# Editing a minibinder against a bacterial ASCH domain-containing protein

Target sequence: MSFSITTEQIKSGTKDVTRRSGWIFLKPGDLIRPVLKAMGLRPGEKIQALRAPIRIVAVRREPLRAMLDDLDYGYDEVRREGYEGHAQYGHPDAWVRMFCASHKGATPDSLITRIEFEYTDIED

Starting binder: NLNIRITVRVHGSIDNRALEEYIARELREVVEELGGRLDPSEIIRRATEIIGVPIAKVHYVLSKSGSELKINFVAEDGVEYDVLIEVSPAQ

The two are predicted to dock like this:
Amino acid sequence: MSFSITTEQIKSGTKDVTRRSGWIFLKPGDLIRPVLKAMGLRPGEKIQALRAPIRIVAVRREPLRAMLDDLDYGYDEVRREGYEGHAQYGHPDAWVRMFCASHKGATPDSLITRIEFEYTDIED
Amino acid sequence: NLNIRITVRVHGSIDNRALEEYIARELREVVEELGGRLDPSEIIRRATEIIGVPIAKVHYVLSKSGSELKINFVAEDGVEYDVLIEVSPAQ
């Protein structure tokens, strides 16, 4: 699973939720290695793992607008996404706009996959 | 004999049912050619050909038993394809 924008939050362990358009078949207990870059590698370039595998804790589909309809939830989710105190995207409205700009066809009414995870020290 | 179940979901476009069914049907033939062995590299290669659009990112999760393979594709246009492949012994 690629974390090219929230790389430092994954390395430091301050992020524990990620929202994606897909990944709907993940289940609690699945192990996924967080990586910097999954494709588009140059010759001789390796997949760069950011840390040990993450374990999936929960997966649900919910409207993206859930972060806007309840701002206590929205601010908590911005924090869990690793954007607490972010100058540009540290607010639910801005975060939701960023998501829609980077995911084809996404609107606040779109169902997204909310993935909750925990960090492990498992070696492959 | 094997029971092969393939589920496909497409995200970021509309009216995807025919495409989902097409990809699932084509991938069933691939899994049958492999004798039910879920080789992620070969299945991803064949799935990319079946999908037929440029793919920017791909990730997979293979179960410990090797009987369940989950794949997430992200196309260059941002459309995502989820694939679940499940293989079990026939009753």

Every structure and binding change here is computed from predicted interfaces, not measured.

## T7K, K70R, L84I

Problem: In the starting binder, our first baseline, T7, K70 and L84 touch the target's F25, and K70 also pairs with its D30. Do T7K, K70R and L84I help binding, hinder it, or neither?

Solution: A large predicted hindrance. No reliable pose emerges. Disturbing the fit around F25 may be the cause.

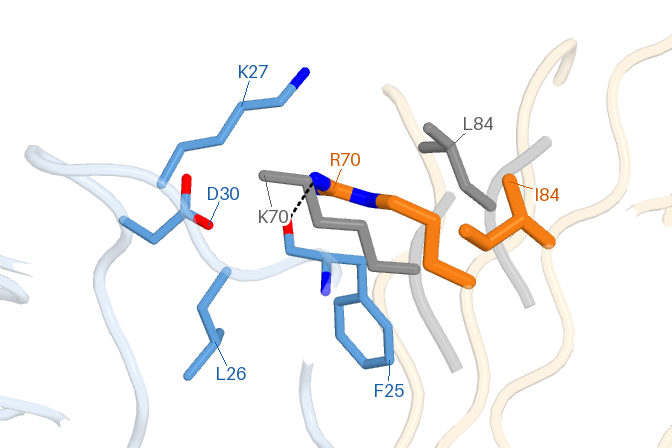
K70R and L84I near the target's F25 and D30, with old side chains gray, new ones orange and target residues blue. The close-ups each come from a single predicted structure, whose polar contacts are dashed; only those that persist from model to model count as bonds in the text.

## R9K, K70G, D82R

Problem: Binder R9 touches target I24, K70 pairs with target D30, and D82 hydrogen-bonds to the target backbone at W23 and I24. How do R9K, K70G and D82R change affinity?

Solution: They probably lower it greatly. The pose is uncertain, but glycine cannot form a salt bridge, and arginine cannot replace aspartate as a hydrogen-bond acceptor.

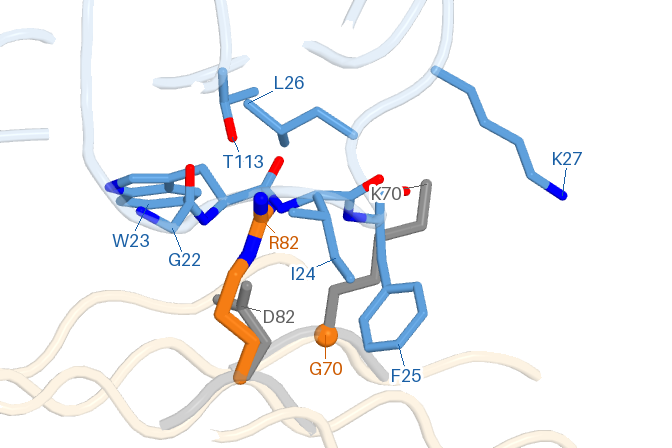
D82R and K70G, overlaid on the earlier pose, near target residues G22 to K27.

## L84I

Problem: The binder's L84 rests against the target's F25. Does L84I weaken binding?

Solution: Yes, in the prediction. I84 still touches F25, but binder T7 no longer does. Branching nearer the backbone may disturb the shared packing.

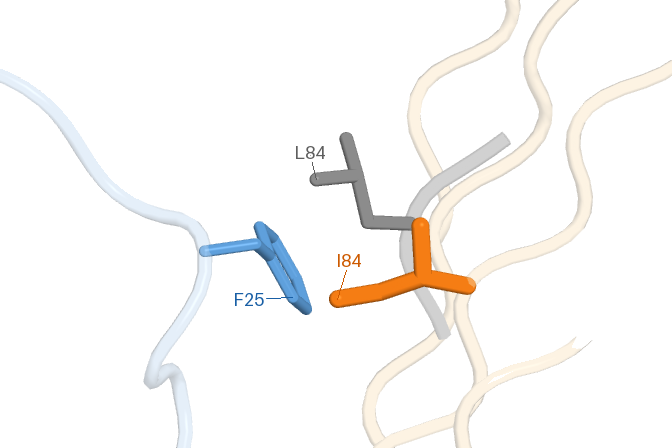
L84I beside the target's F25.

## R9M, H11R, E80I

Problem: Binder R9, H11 and E80 line the target's S21–I24 loop, where E80 hydrogen-bonds to the G22 backbone. Do R9M, H11R and E80I make this a weaker binder?

Solution: Yes, much weaker by prediction, with no dependable pose. Isoleucine's inability to keep that hydrogen bond may contribute.

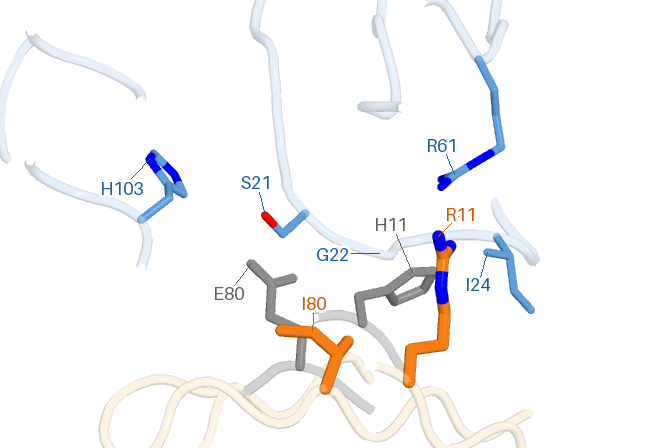
H11R and E80I near the target's S21, G22, I24 and R61.

## A56P, E68Q, K70D

Problem: Binder A56 grazes target M39, while E68 and K70 form salt bridges with target K27 and D30. Is the A56P, E68Q, K70D variant predicted to bind more strongly?

Solution: No, far more weakly, and its placement is unclear. Both charge pairs are forfeited, and D70 could repel D30.

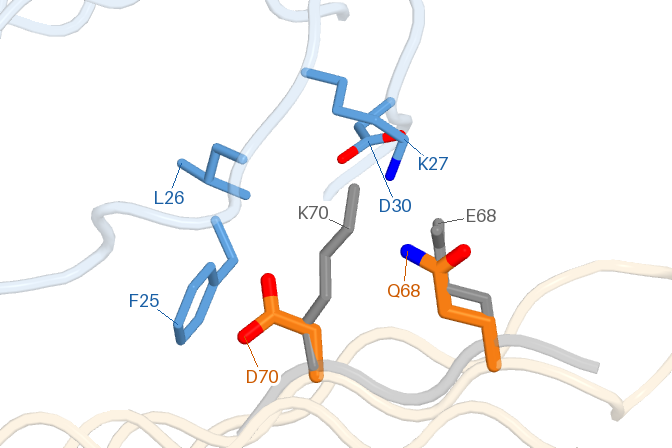
K70D and E68Q near the target's K27 and D30.

## T7L, E80Q, V83I

Problem: Binder T7 touches target F25, V83 grazes it, and E80 bonds to the target's G22 backbone. Do T7L, E80Q and V83I give a weaker or stronger partner?

Solution: Weaker, the prediction suggests. Without a trustworthy pose, contacts cannot tell us why.

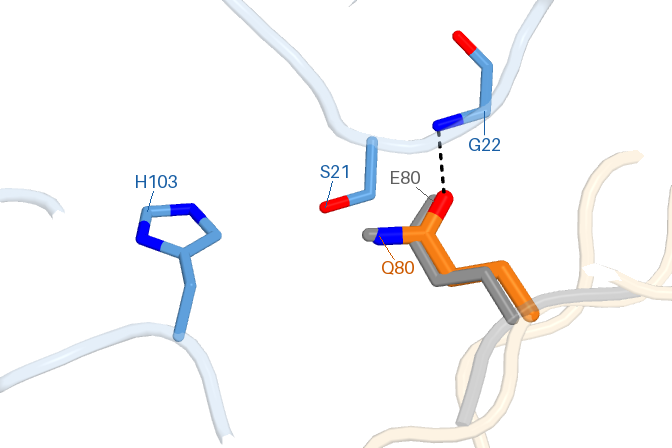
E80Q near the target's S21, G22 and H103.

## R9W, K70Y, L84M

Problem: Binder R9 lies on target I24, while K70 and L84 lie on target F25. What is your verdict on R9W, K70Y and L84M?

Solution: A major computed hindrance, leaving no credible pose. The new rings may crowd this patch, and tyrosine lacks the charge to pair with target D30.

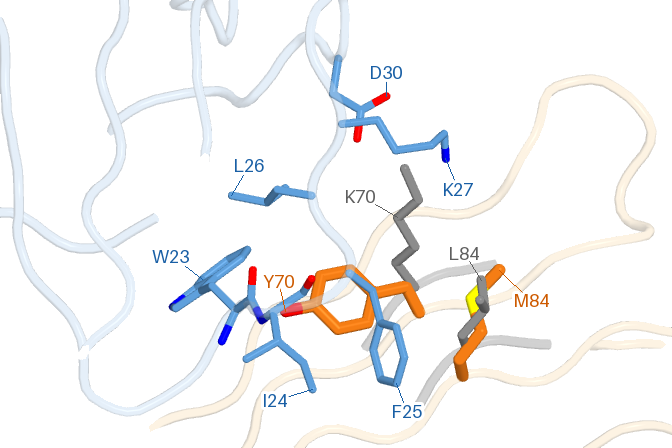
K70Y and L84M near the target's F25 and D30.

## H11F

Problem: The binder's H11 sits against the target's S21, G22 and I24. How does H11F change affinity?

Solution: It raises predicted affinity, and this design becomes the baseline. F11 keeps those neighbors and reaches target R61. A less polar ring plausibly suits I24 better.

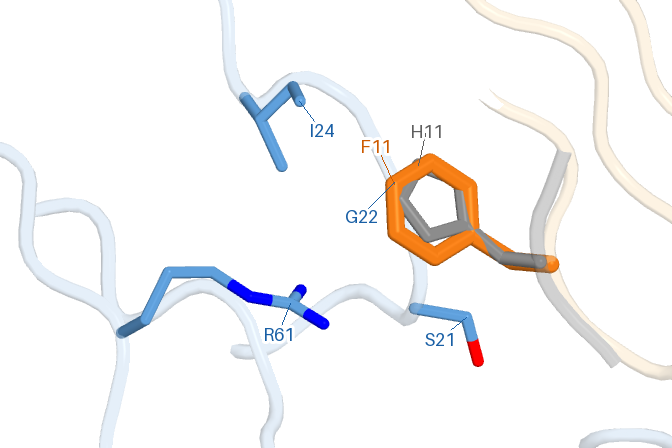
H11F among the target's S21, G22, I24 and R61.

## V58I, D77A, E80T

Problem: Binder V58 brushes target A38 and M39, D77 pairs with target K104, and E80 bonds to the target's G22 backbone. Do V58I, D77A and E80T weaken binding?

Solution: Yes, sharply in the model, which finds no convincing pose. Removing both acids may cost useful polar anchors.

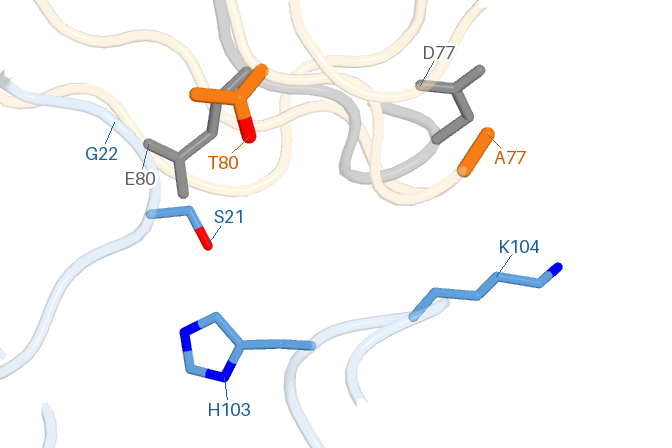
E80T and D77A near the target's G22 and K104.

## R9D, F11L, E80D

Problem: Binder R9, F11 and E80 contact the target's S21–I24 loop, and F11 also meets its R61. Do R9D, F11L and E80D make this a weaker binder?

Solution: Yes, it is predicted to be weaker. D9 and D80 still engage the target, but L11 retains only I24, and binder D77 loses target K104. Leucine may cover the loop less well than a ring.

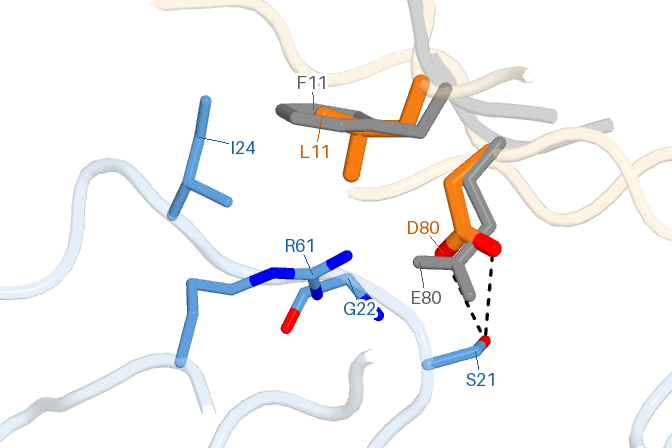
F11L and E80D near the target's S21, G22 and I24, with the old binder overlaid on the new pose.

## T7V, I55V, K57E

Problem: Binder T7 touches target F25, I55 has no stable contact, and K57 lies on target M39. Is the T7V, I55V, K57E variant predicted to bind more strongly?

Solution: Yes, far more strongly, so it becomes the baseline. V7 stays on F25, V55 meets M39, and E57 hydrogen-bonds to target S2 and pairs with target R20. The pose shifts, bringing binder S41, on the second helix, against target K46 and I47. Better charge matching and nonpolar packing may both contribute.

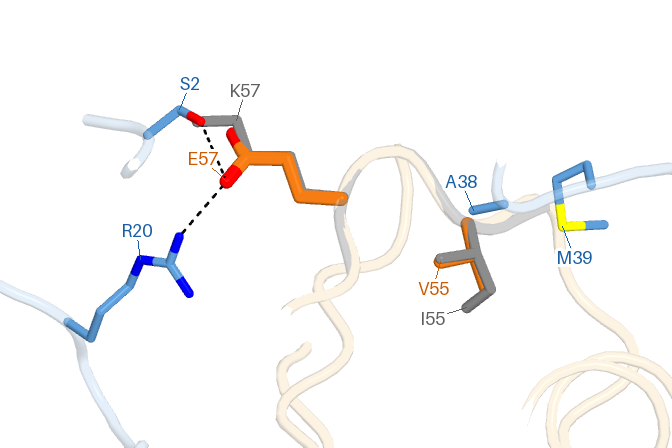
K57E and I55V near the target's S2, R20 and M39, with the old binder overlaid on the new pose.

## V55M, N72Y, E80W

Problem: Binder V55 touches target M39, N72 hydrogen-bonds to target R20, and E80 bonds to the target backbone at S21 and G22. Do V55M, N72Y and E80W give a weaker or stronger partner?

Solution: Much weaker, as modelled. Y72 and W80 spread along the target's loop, but those hydrogen bonds vanish and binder S41 leaves target K46 and I47. The added bulk may force this change of pose.

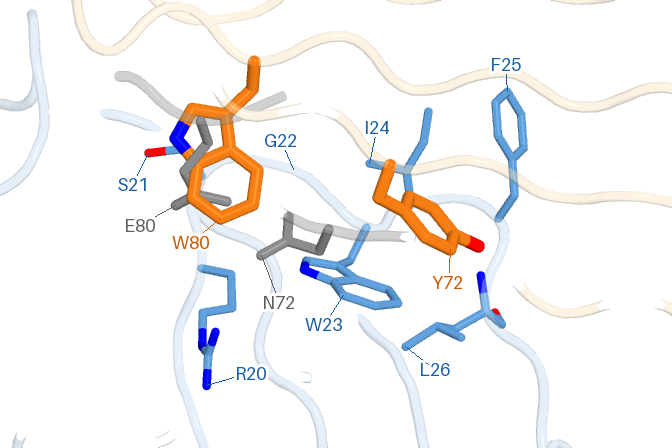
E80W and N72Y along target residues R20 to L26.

## V55M

Problem: Take the binder's loop residue V55, against the target's M39. Is V55M alone a help, a hindrance, or neither?

Solution: A predicted hindrance. M55 still touches M39, but the binder moves and its S41 loses target K46 and I47. A compact side chain seems to let the helix settle.

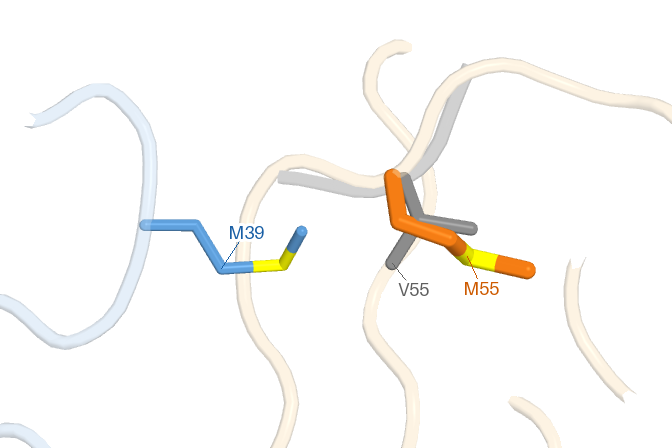
V55M beside the target's M39, with the old binder overlaid on the new pose.

## F11Y, G12R, E57R

Problem: Binder F11 covers target S21, G22 and I24, G12 skims target K104, and E57 engages target S2 and R20. How do F11Y, G12R and E57R change affinity?

Solution: They probably cut it steeply. Y11 loses I24, R12 finds no lasting partner, R57 only grazes the target, and the pose shifts. A positive charge likely sits poorly near R20.

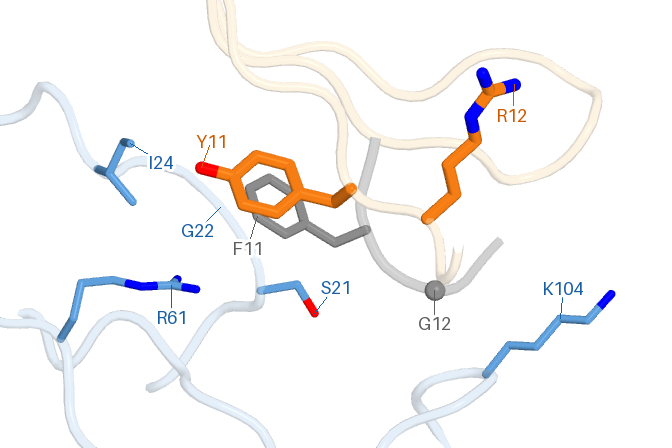
F11Y and G12R near the target's I24 and K104.

## R9K, A56S, H59E

Problem: Binder R9 touches target I24, and A56 has no steady partner. Binder H59 nestles among the target's F3, W23, I32 and P34, hydrogen-bonding to its R20. Do R9K, A56S and H59E weaken binding?

Solution: No, they strengthen predicted binding and give a new baseline. K9 keeps I24, and S56 stays unengaged. E59 preserves the packing, hydrogen-bonds to W23 and takes over the R20 salt bridge from binder E57. That partly enclosed charge pair could explain the gain, though no edit is tested alone.

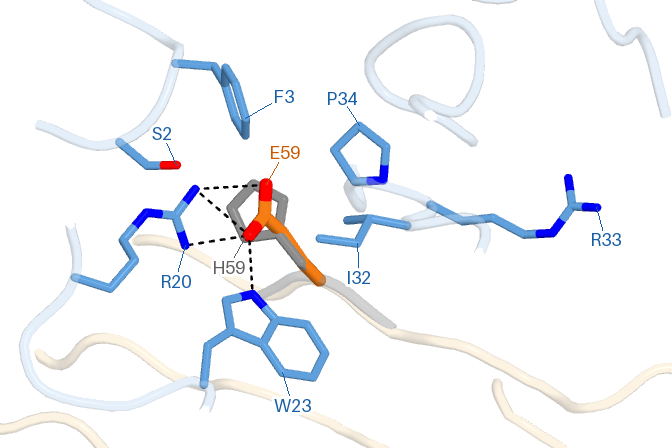
H59E among the target's F3, R20, W23, I32 and P34.

## V7G, P40F, E42D

Problem: Binder V7 rests on target F25, while helix residues P40 and E42 lightly touch target I47 and P43–G44, respectively. Do V7G, P40F and E42D make this a weaker binder?

Solution: Yes, far weaker in the calculation. G7 hardly reaches F25, F40 and D42 make no steady contact, and the pose shifts. Lost packing on F25 is one plausible cause.

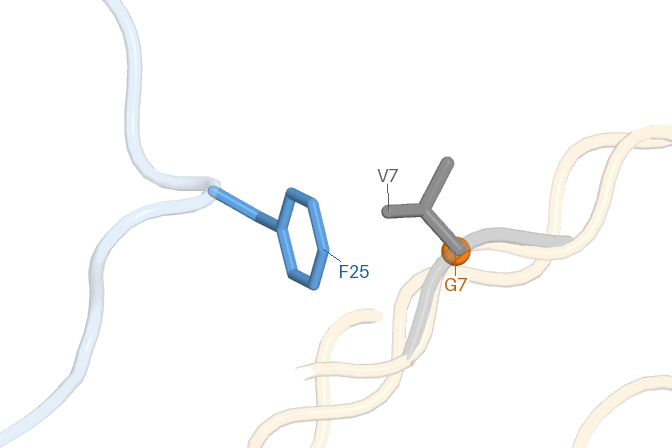
V7G beside the target's F25, with the old binder overlaid on the new pose.

## F11Q, V58Y, N72I

Problem: Binder F11 covers target S21, G22 and I24, V58 pairs backbones with target V35, and N72 touches target W23. Is the F11Q, V58Y, N72I variant predicted to bind more strongly?

Solution: No, much more weakly. Q11 trades its packing for a hydrogen bond to target R61, Y58 leaves V35 for target M39, and I72 keeps W23. Tyrosine may be too large for the strand pairing.

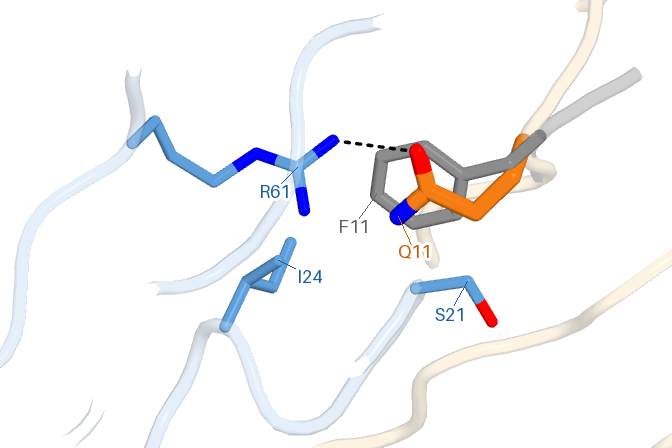
F11Q near the target's S21, I24 and R61, with the old binder overlaid on the new pose.

## V7T

Problem: The binder's V7 leans on the target's F25. Does V7T give a weaker or stronger partner?

Solution: Far weaker, the model indicates. T7 still touches F25, but the binder's helix loses packing on target L41, K46 and I47. A hydroxyl probably suits the aromatic ring less than a methyl does, although that leaves the distant losses unexplained.

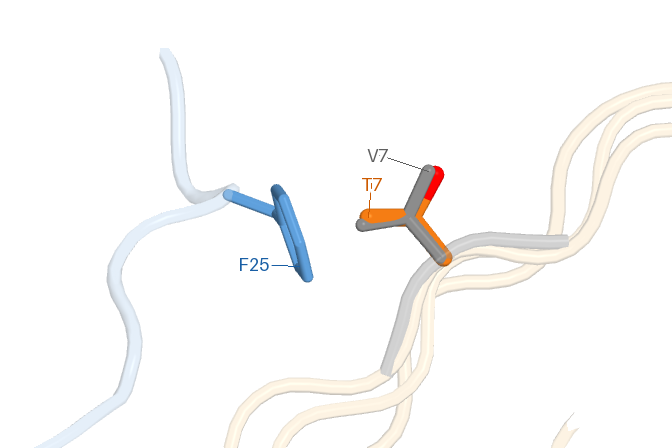
V7T beside the target's F25, with the old binder overlaid on the new pose.

## G12N

Problem: The binder's loop residue G12 just brushes the target's K104 and G105. Your verdict on G12N: help, hindrance, or neither?

Solution: Neither, really, by prediction, so the baseline stands. N12 only skims K104, suggesting that this peripheral position has room to spare.

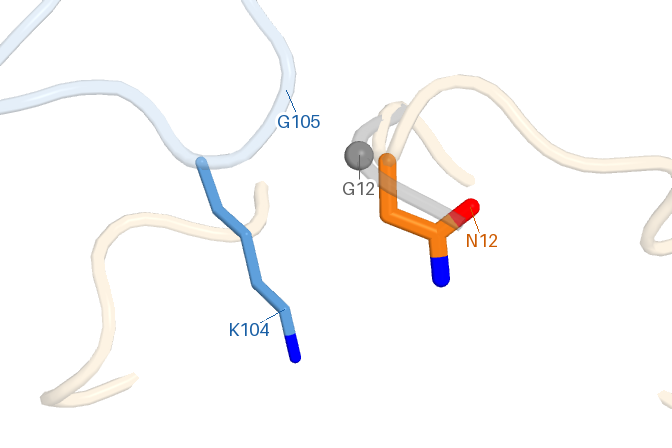
G12N near the target's K104 and G105.

## What this target wants

The best design carries T7V, R9K, H11F, I55V, A56S, K57E and H59E, and is predicted to bind far better than the start.

Final binder: NLNIRIVVKVFGSIDNRALEEYIARELREVVEELGGRLDPSEIIRRATEIIGVPVSEVEYVLSKSGSELKINFVAEDGVEYDVLIEVSPAQ

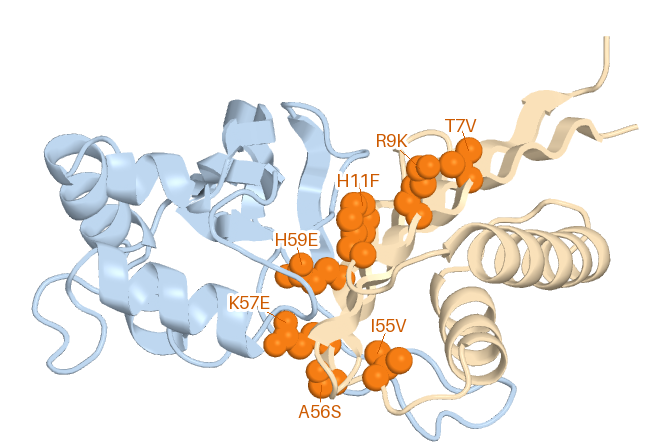
The final complex, with the target pale blue, the binder pale orange and changed side chains as orange spheres.

The predictions favor closely fitted nonpolar side chains: binder V7 and L84 on target F25, F11 against target I24, and a compact V55 on target M39. They also favor matched charges, with binder E59 at target R20, K70 at target D30 and D77 at target K104. Binder E57 hydrogen-bonds to target S2, and E80 and D82 to the backbone of the target's S21–I24 loop, though evidence for these polar positions comes from combined edits.

The favored pose pairs the backbones of binder V58 and Y60 with target V35 and R33, and lays binder S41, R45 and T48 along the target's A38–I47 stretch. The predictions argue against threonine at binder position 7, methionine at 55 and isoleucine at 84, and more tentatively against lost charge pairs or added bulk that unseats the helix.